# Editing a nanobody against endoribonuclease YbeY

One helical glutamate stood out in this site on endoribonuclease YbeY from the Parcubacteria group: it faced both an arginine and a lysine of the starting binder, a 118-residue nanobody. All structures and binding effects described here were inferred by computation, not observed.

Target sequence: MRTRSVEVRNTTRTKFPRIPFESIARKILGSHYELSLVICGDARARSLNRKYRKKGYATNVLSFPLTKNDGEIFLNMRAAEREAKKYNVSLRTRLMFLFIHACLHLKGVRHGPKMELLEQKTLKQFI

Starting nanobody: EVQLVESGGGVVQPGGSLRLSCAASGFTVDYFPVAWYRQAAGIERELIASINVDGNTNYVDSVKGRFTISRDNSENTMYLQMNSLRAEDTGLYYCARISSLTFEAKYWGQGTLVTVSS

Folding the sequences together gives this model.
């Protein structure tokens, strides 16, 4: 019996808004995809970005396909908070956008007009 | 083939009002963050008003209370209502579609000129 397709681990001291991660992941990745979501801060995001992207800044989100039906997302809560404040969007909306973006990467969608459309259409459905 | 076409600029006296329009094609205006920018002579383009997909608006201090950004999905158009216009509001006004990833303006209109003079 499958109880959950998205495993969420919050490694920060910060509470975050209620987000329908399971529903979003099912819509983008399908019901057979096993997703690990790690909520992290700047230190972890910077370390991962340096190790796997060779970049020294604390990025907002990273995604790692493991198999065709398994993947991992690291979502930087600190970066999301800064961006939400700077651009006057709710933290919930910003976190959902970043999660959607990462799921589309795991699905194999490349950056460009197609990804931009899918991001916003999906986001609009859950706001 | 994203296109944005501004209209509604013109000459007005101080204290007057104008309504700028930005007709969008190639995307649904409600699905993206959209914004108005202003460029005065000799100055870089500045963001003055924006509306996000969740409906939240943002204004720079110099226009807050005088300008209102809005959009109409049935016309696929966004607007800037400008009231209590001042001489320093003179400039070229651009609408733009904003990237939700980077918050940079990537698609621009041609601009519409607003001149506030007595």
């Amino acid at each position: 019996m499958r109880t959950r397709s998205v495993e969420v681990r919050n490694t920060t001291r910060t509470k975050f808004p209620r987000i329908p991660f399971e529903s979003i992941a099912r819509k983008i990745l399908g019901s057979h995809y096993e997703l690990s979501l790690v909520i992290c801060g700047d230190a972890r995001a910077r370390s991962l970005n340096r190790k796997y992207r060779k970049k020294g800044y604390a990025t907002n989100v990273l995604s790692f396909p493991l198999t065709k039906n398994d993947g991992e997302i690291f979502l930087n809560m600190r970066a999301a908070e800064r961006e939400a404040k700077k651009y006057n969007v709710s933290l919930r909306t910003r976190l959902m956008f970043l999660f959607i973006h990462a799921c589309l990467h795991l699905k194999g969608v490349r950056h460009g007009p197609k990804m931009e459309l899918l991001e916003q259409k999906t986001l609009k459905q859950f706001i | 083939e994203v296109q944005l076409v501004e209209s509604g600029g013109g000459v007005v006296q101080p204290g007057g009002s104008l309504r700028l329009s930005c007709a969008a094609s190639g995307f649904t205006v409600d699905y993206f963050p959209v914004a108005w920018y202003r460029q005065a002579a000799g100055i870089e383009r500045e963001l003055i008003a924006s509306i996000n997909v969740d409906g939240n608006t943002n204004y720079v201090d110099s226009v807050k209370g005088r300008f209102t950004i809005s959009r109409d999905n049935s016309e696929n158009t966004m607007y800037l209502q400008m009231n209590s216009l001042r001489a320093e509001d003179t400039g070229l006004y651009y609408c733009a579609r904003i990237s939700s990833l980077t918050f940079e303006a990537k698609y621009w209109g041609q601009g519409t000129l607003v001149t506030v003079s007595s």

Residues are numbered sequentially along each chain, not by an antibody scheme, and all edits were in the binder. Of its three binding loops, CDR1 lay along target residues Glu116 to Lys124, CDR2 met the target loop around Asn88, and CDR3 reached target Arg94, Phe97 and that glutamate, Glu116. Each mutant was built on, and compared with, the best design so far, called the incumbent.

## D30S+F32I+N56Q

This mutant was predicted to weaken binding and was set aside. Ser30 traded a salt bridge with target Lys124 for a backbone hydrogen bond to Gln120, and Ile32 lost the packing against target Glu116. Gln56 gained a hydrogen bond to target Asn88, which apparently did not cover the losses, though no single edit could be blamed.

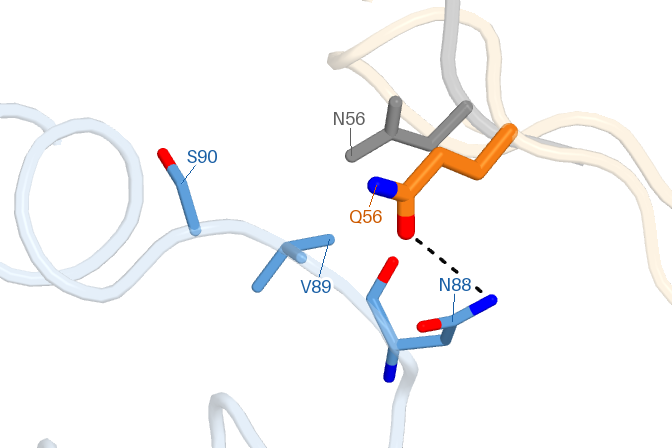
N56Q beside target Asn88, Val89 and Ser90, with the old side chain gray, the new one orange and target residues blue. Each close-up shows one of several predicted models, with close polar atoms joined by dashes; a bond that most other predictions lack is treated as absent in the text.

## N52T+V53I+F103N

As modelled, this variant probably bound more strongly, and it became the incumbent. Thr52 gave up hydrogen bonds to the target backbone but lay against Asn88 and Val89. The longer Ile53 met target Leu123 in place of Ile127, while Asn103 kept target Tyr87 and lost Arg94. A better hydrophobic fit was plausible, but the credit belonged to the three edits jointly.

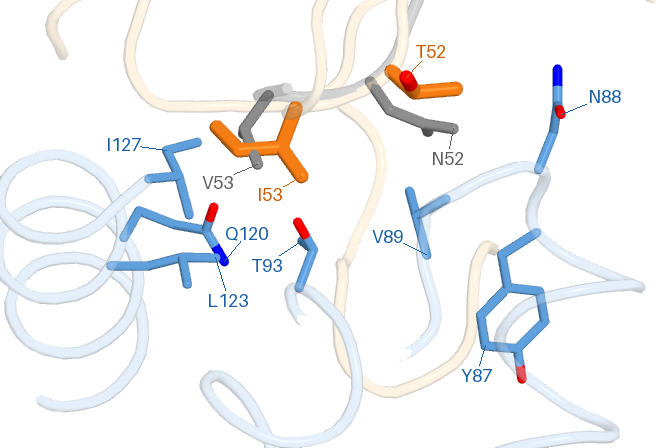
V53I and N52T with target Asn88, Val89, Leu123 and Ile127.

## P33A+N56R+L101D

The predicted interface was about as good as that of the incumbent, which stayed. Ala33 made no lasting contact, and Arg56 spread over target Asn88, Val89 and Ser90. Asp101 lost leucine's packing against target Phe97 and His101 and brought a negative charge near Glu119. Gains and losses may have cancelled.

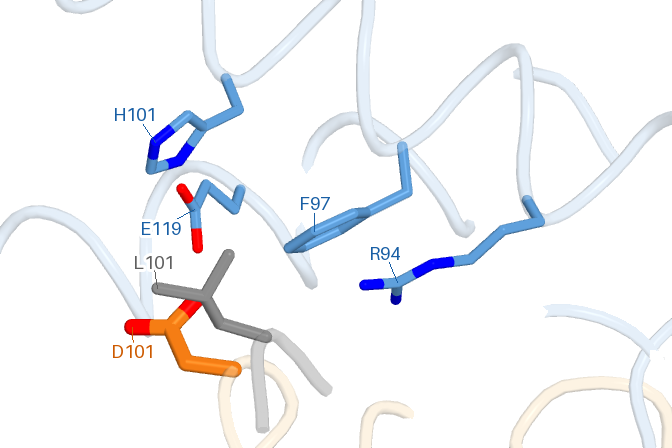
L101D with target Arg94, Phe97, His101 and Glu119.

## Y31L+R97Q+S100I

With these edits, the binder was expected to hold the target far less firmly, so none was kept. Gln97 lost the salt bridge to target Glu116, Leu31 shifted from target Lys121 to Gln120, and Ile100 replaced a hydrogen bond to target Gln120 with packing. The missing charge pair was one suspect among three.

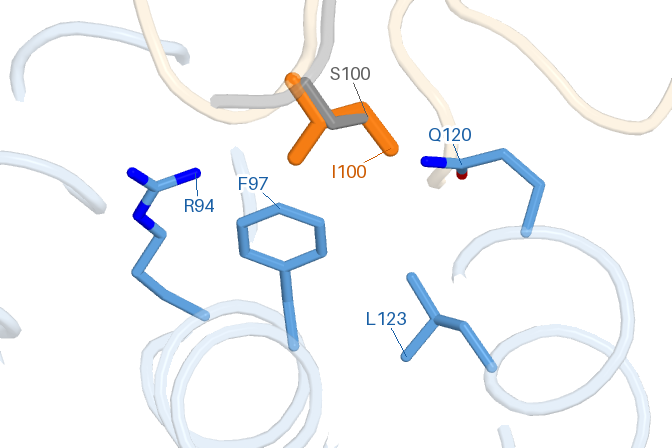
S100I with target Arg94, Phe97, Gln120 and Leu123.

## R97L

R97L alone was predicted to weaken binding greatly and was dropped. Leucine, shorter than arginine and uncharged, lost the salt bridge to target Glu116 and found no other steady partner. This single edit suggested that pairing with the glutamate mattered, and that its loss could also explain much of the preceding result.

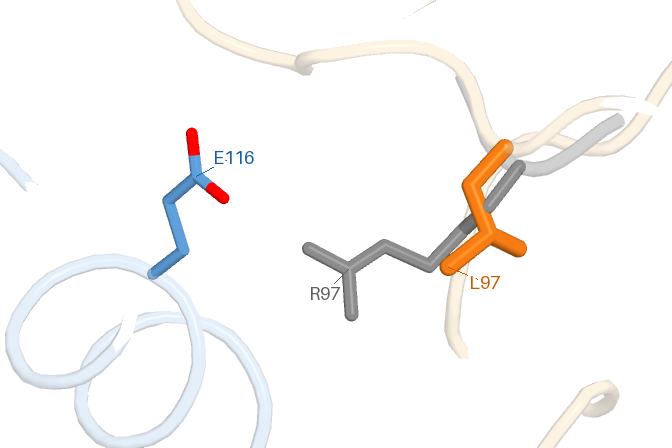
R97L opposite target Glu116.

## I53G

The I53G variant probably bound far less strongly, by prediction, and was discarded. Ile53 had rested against target Leu123, and glycine left no side chain to cover that hydrophobic surface. The mutant could not be placed reliably on the target, so this explanation rested on the old contacts.

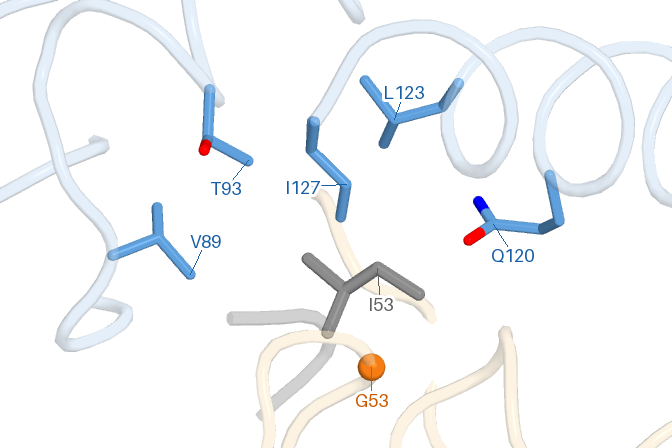
I53G laid onto the earlier design's pose, near target Val89, Leu123 and Ile127.

## F32N+N56T+T102Y

The computed interface was far worse than the incumbent's, with no dependable binding arrangement, and the edits were abandoned. Previously, Phe32 had covered target Glu116, Leu117 and Gln120, Asn56 had bonded to the backbone of target Asn88, and Thr102 had grazed target Tyr87. Swapping the aromatic ring for a small amide may have been costly, but it was not the only change.

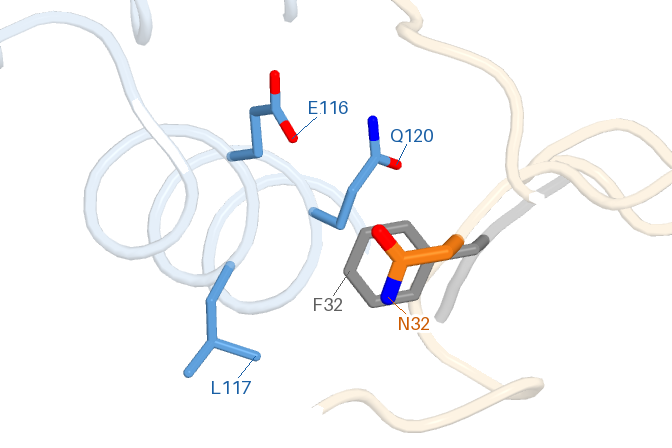
F32N with target Glu116, Leu117 and Gln120.

## F32L

With F32L, the binder was predicted to hold the target much less firmly, and Phe32 stayed. Again no reliable placement emerged. Leucine preserved hydrophobic character, so the target helix seemed to need something more specific, perhaps the broad, flat face of the ring.

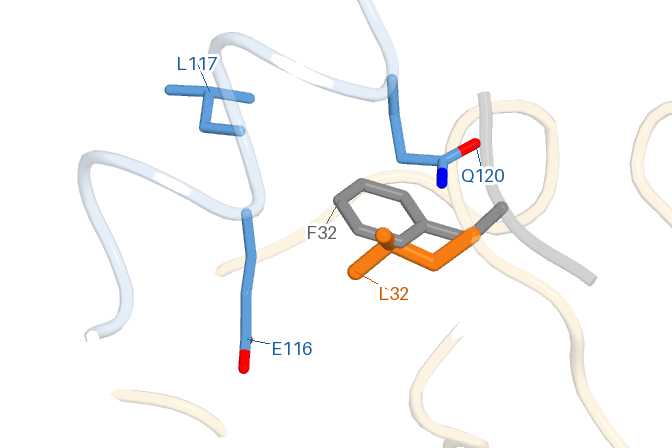
F32L with target Glu116, Leu117 and Gln120.

## D54E

D54E was predicted to strengthen binding and was carried forward. Glu54 retained aspartate's contacts with target Val89, Thr93 and the Ser90 backbone, and added another hydrogen bond to Ser90. Next door, binder Ile53 gained packing against target Lys124 and Ile127. One extra methylene probably let the same charged group reach its partners more comfortably.

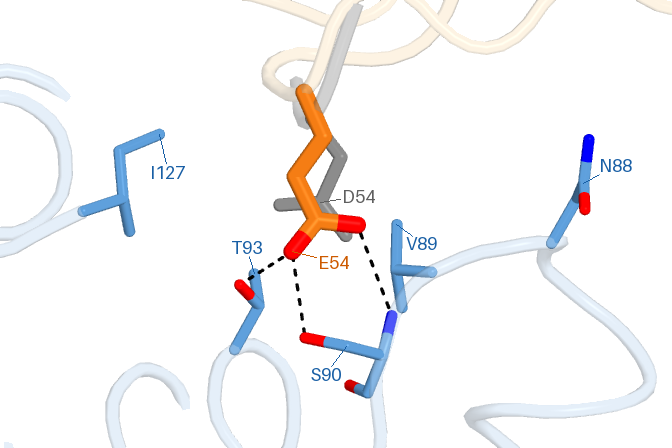
D54E with target Val89, Ser90, Thr93 and Ile127.

## F27Y+S100N+K106A

In the model, this variant probably bound far less strongly, and it was not retained. Ala106 lost lysine's salt bridge to target Glu116, and Tyr27 made no stable contact. Asn100 preserved serine's contacts, while binder Phe32 slipped off target Leu117. The lost charge may have contributed, although K106A was never tried alone.

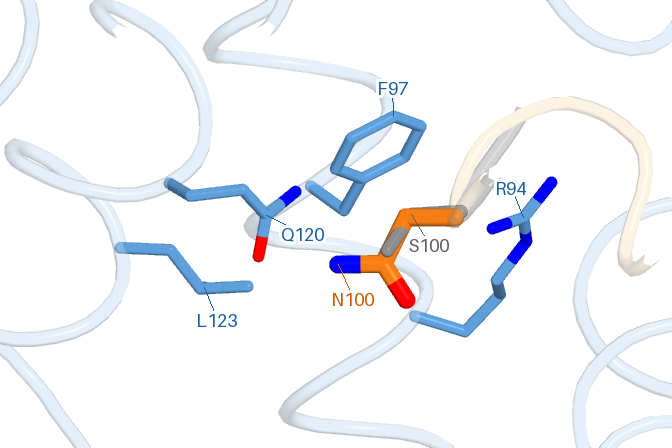
S100N with target Arg94, Phe97, Gln120 and Leu123.

## S100P

The predicted interface for S100P was better than the incumbent's, so this mutant took over. Pro100 kept the backbone hydrogen bond to target Arg94 and the contact with Phe97, and now leaned against Gln120 instead of hydrogen bonding to it. Proline restricts backbone rotation, so it may have held CDR3 in a shape suited to the site.

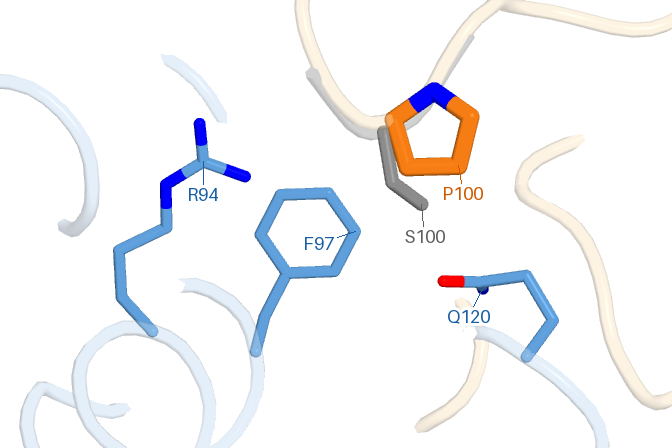
S100P with target Arg94, Phe97 and Gln120.

## S99H

With S99H, the modelled grip on the target was far weaker, and serine was retained. Ser99 had only brushed target Glu116, whereas His99 formed a hydrogen bond to it. However, binder Leu101 lost contact with target His101. The bulkier ring may have disturbed the loop, but the contacts did not fully explain so large a drop.

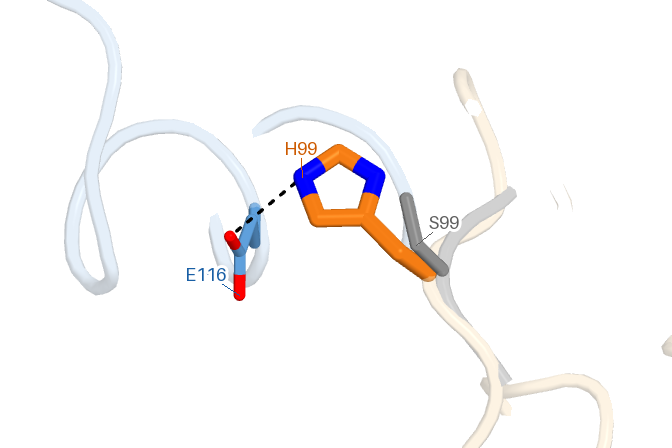
S99H beside target Glu116.

## F32I

On its own, F32I was predicted to weaken binding sharply and was rejected. Ile32 still touched target Leu117 and Gln120 but no longer reached Glu116, as in the first mutant. Like leucine, this branched side chain seemed unable to stand in for the aromatic ring.

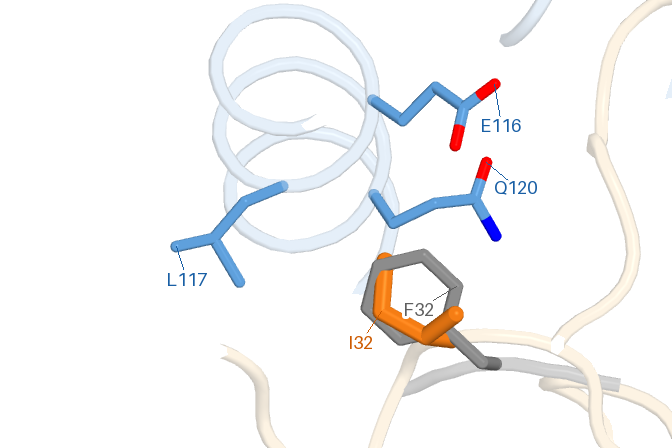
F32I with target Glu116, Leu117 and Gln120.

## N58S

The N58S variant was expected to bind about as strongly, leaving the incumbent in place. Both asparagine and serine merely skimmed target Asn88, consistent with a peripheral position where either small polar residue served.

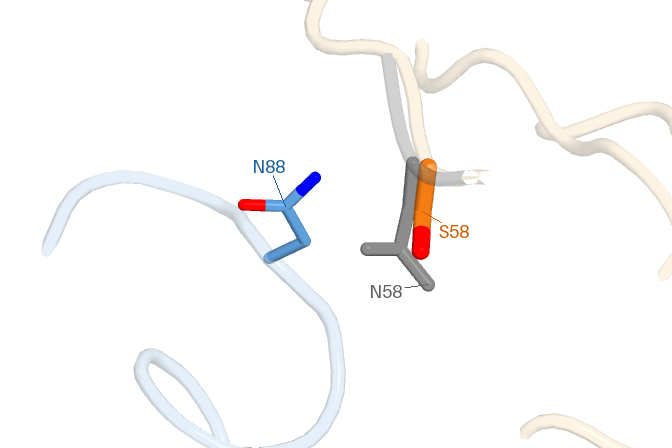
N58S beside target Asn88.

## E54F

The computed interface for E54F was much poorer than the incumbent's, and Glu54 remained. Phenylalanine could not supply the carboxylate's hydrogen bonds to target Ser90 and Thr93, and its bulk may have crowded the loop. No trustworthy placement was available to separate these explanations.

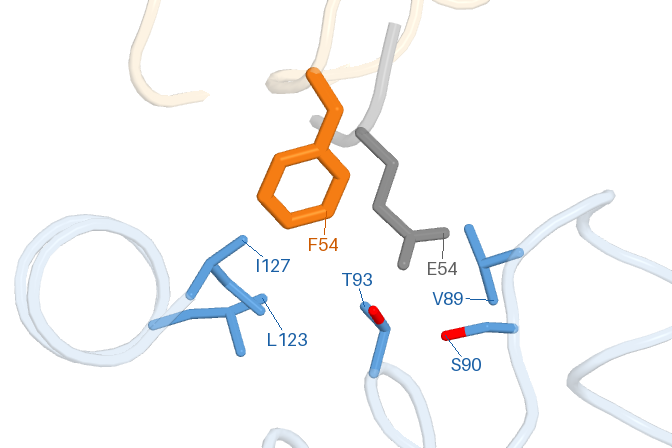
E54F with target Val89, Ser90 and Thr93.

## T28P+S99N+A105P

With these edits, the binder was predicted to hold the target about as firmly, and the incumbent stood. Pro28 lightly touched target Leu117, while Asn99 and Pro105 had no persistent partners. Binder Tyr107 gained a hydrogen bond to target Glu116 without evident net benefit.

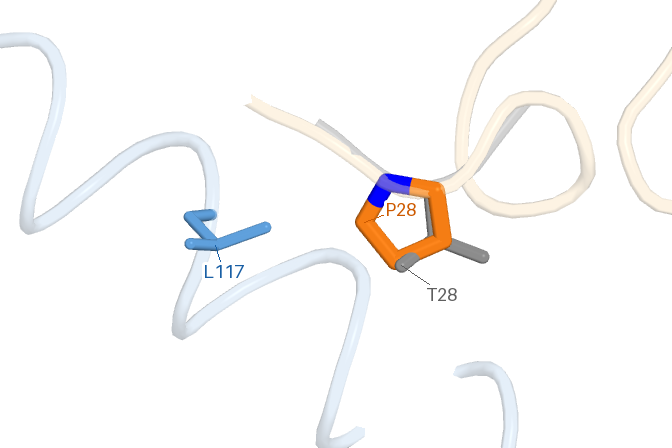
T28P beside target Leu117.

## What this target wants from a binder

The best design carried N52T+V53I+D54E+S100P+F103N. It was predicted to bind far better than the start, with a confidently modelled interface.

Final nanobody: EVQLVESGGGVVQPGGSLRLSCAASGFTVDYFPVAWYRQAAGIERELIASITIEGNTNYVDSVKGRFTISRDNSENTMYLQMNSLRAEDTGLYYCARISPLTNEAKYWGQGTLVTVSS

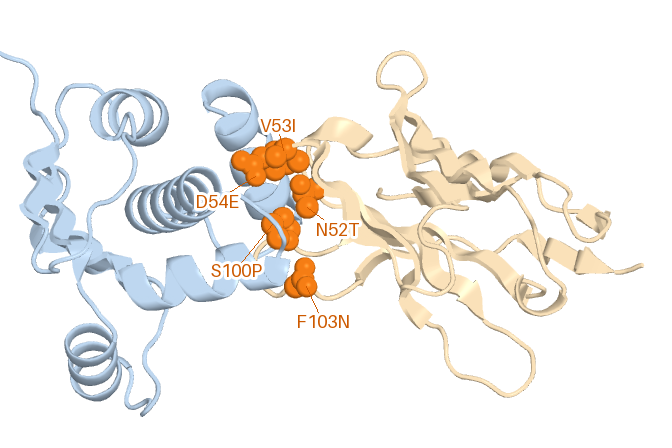
The whole final complex, with the target pale blue, the binder pale orange and side chains that differ from the start as orange spheres.

Along the target helix bearing Glu116, the predictions favored binder Arg97 for charge pairing and Phe32 for broad aromatic packing. In CDR2, they favored hydrophobic Ile53 against target Leu123 and Ile127, and Glu54 for its reach to target Ser90 and Thr93. In CDR3, they favored rigid Pro100 beside target Phe97. Binder Asp30, Tyr31, Thr52, Leu101 and Asn103 also made contacts, but their individual worth was not isolated.

The predictions argued against removing the charge at binder position 97, replacing the ring at 32 with a branched chain, stripping the side chain from 53, or placing a ring at 54 or 99. An added hydrogen bond was no guarantee of a predicted gain, particularly when existing packing was lost with it.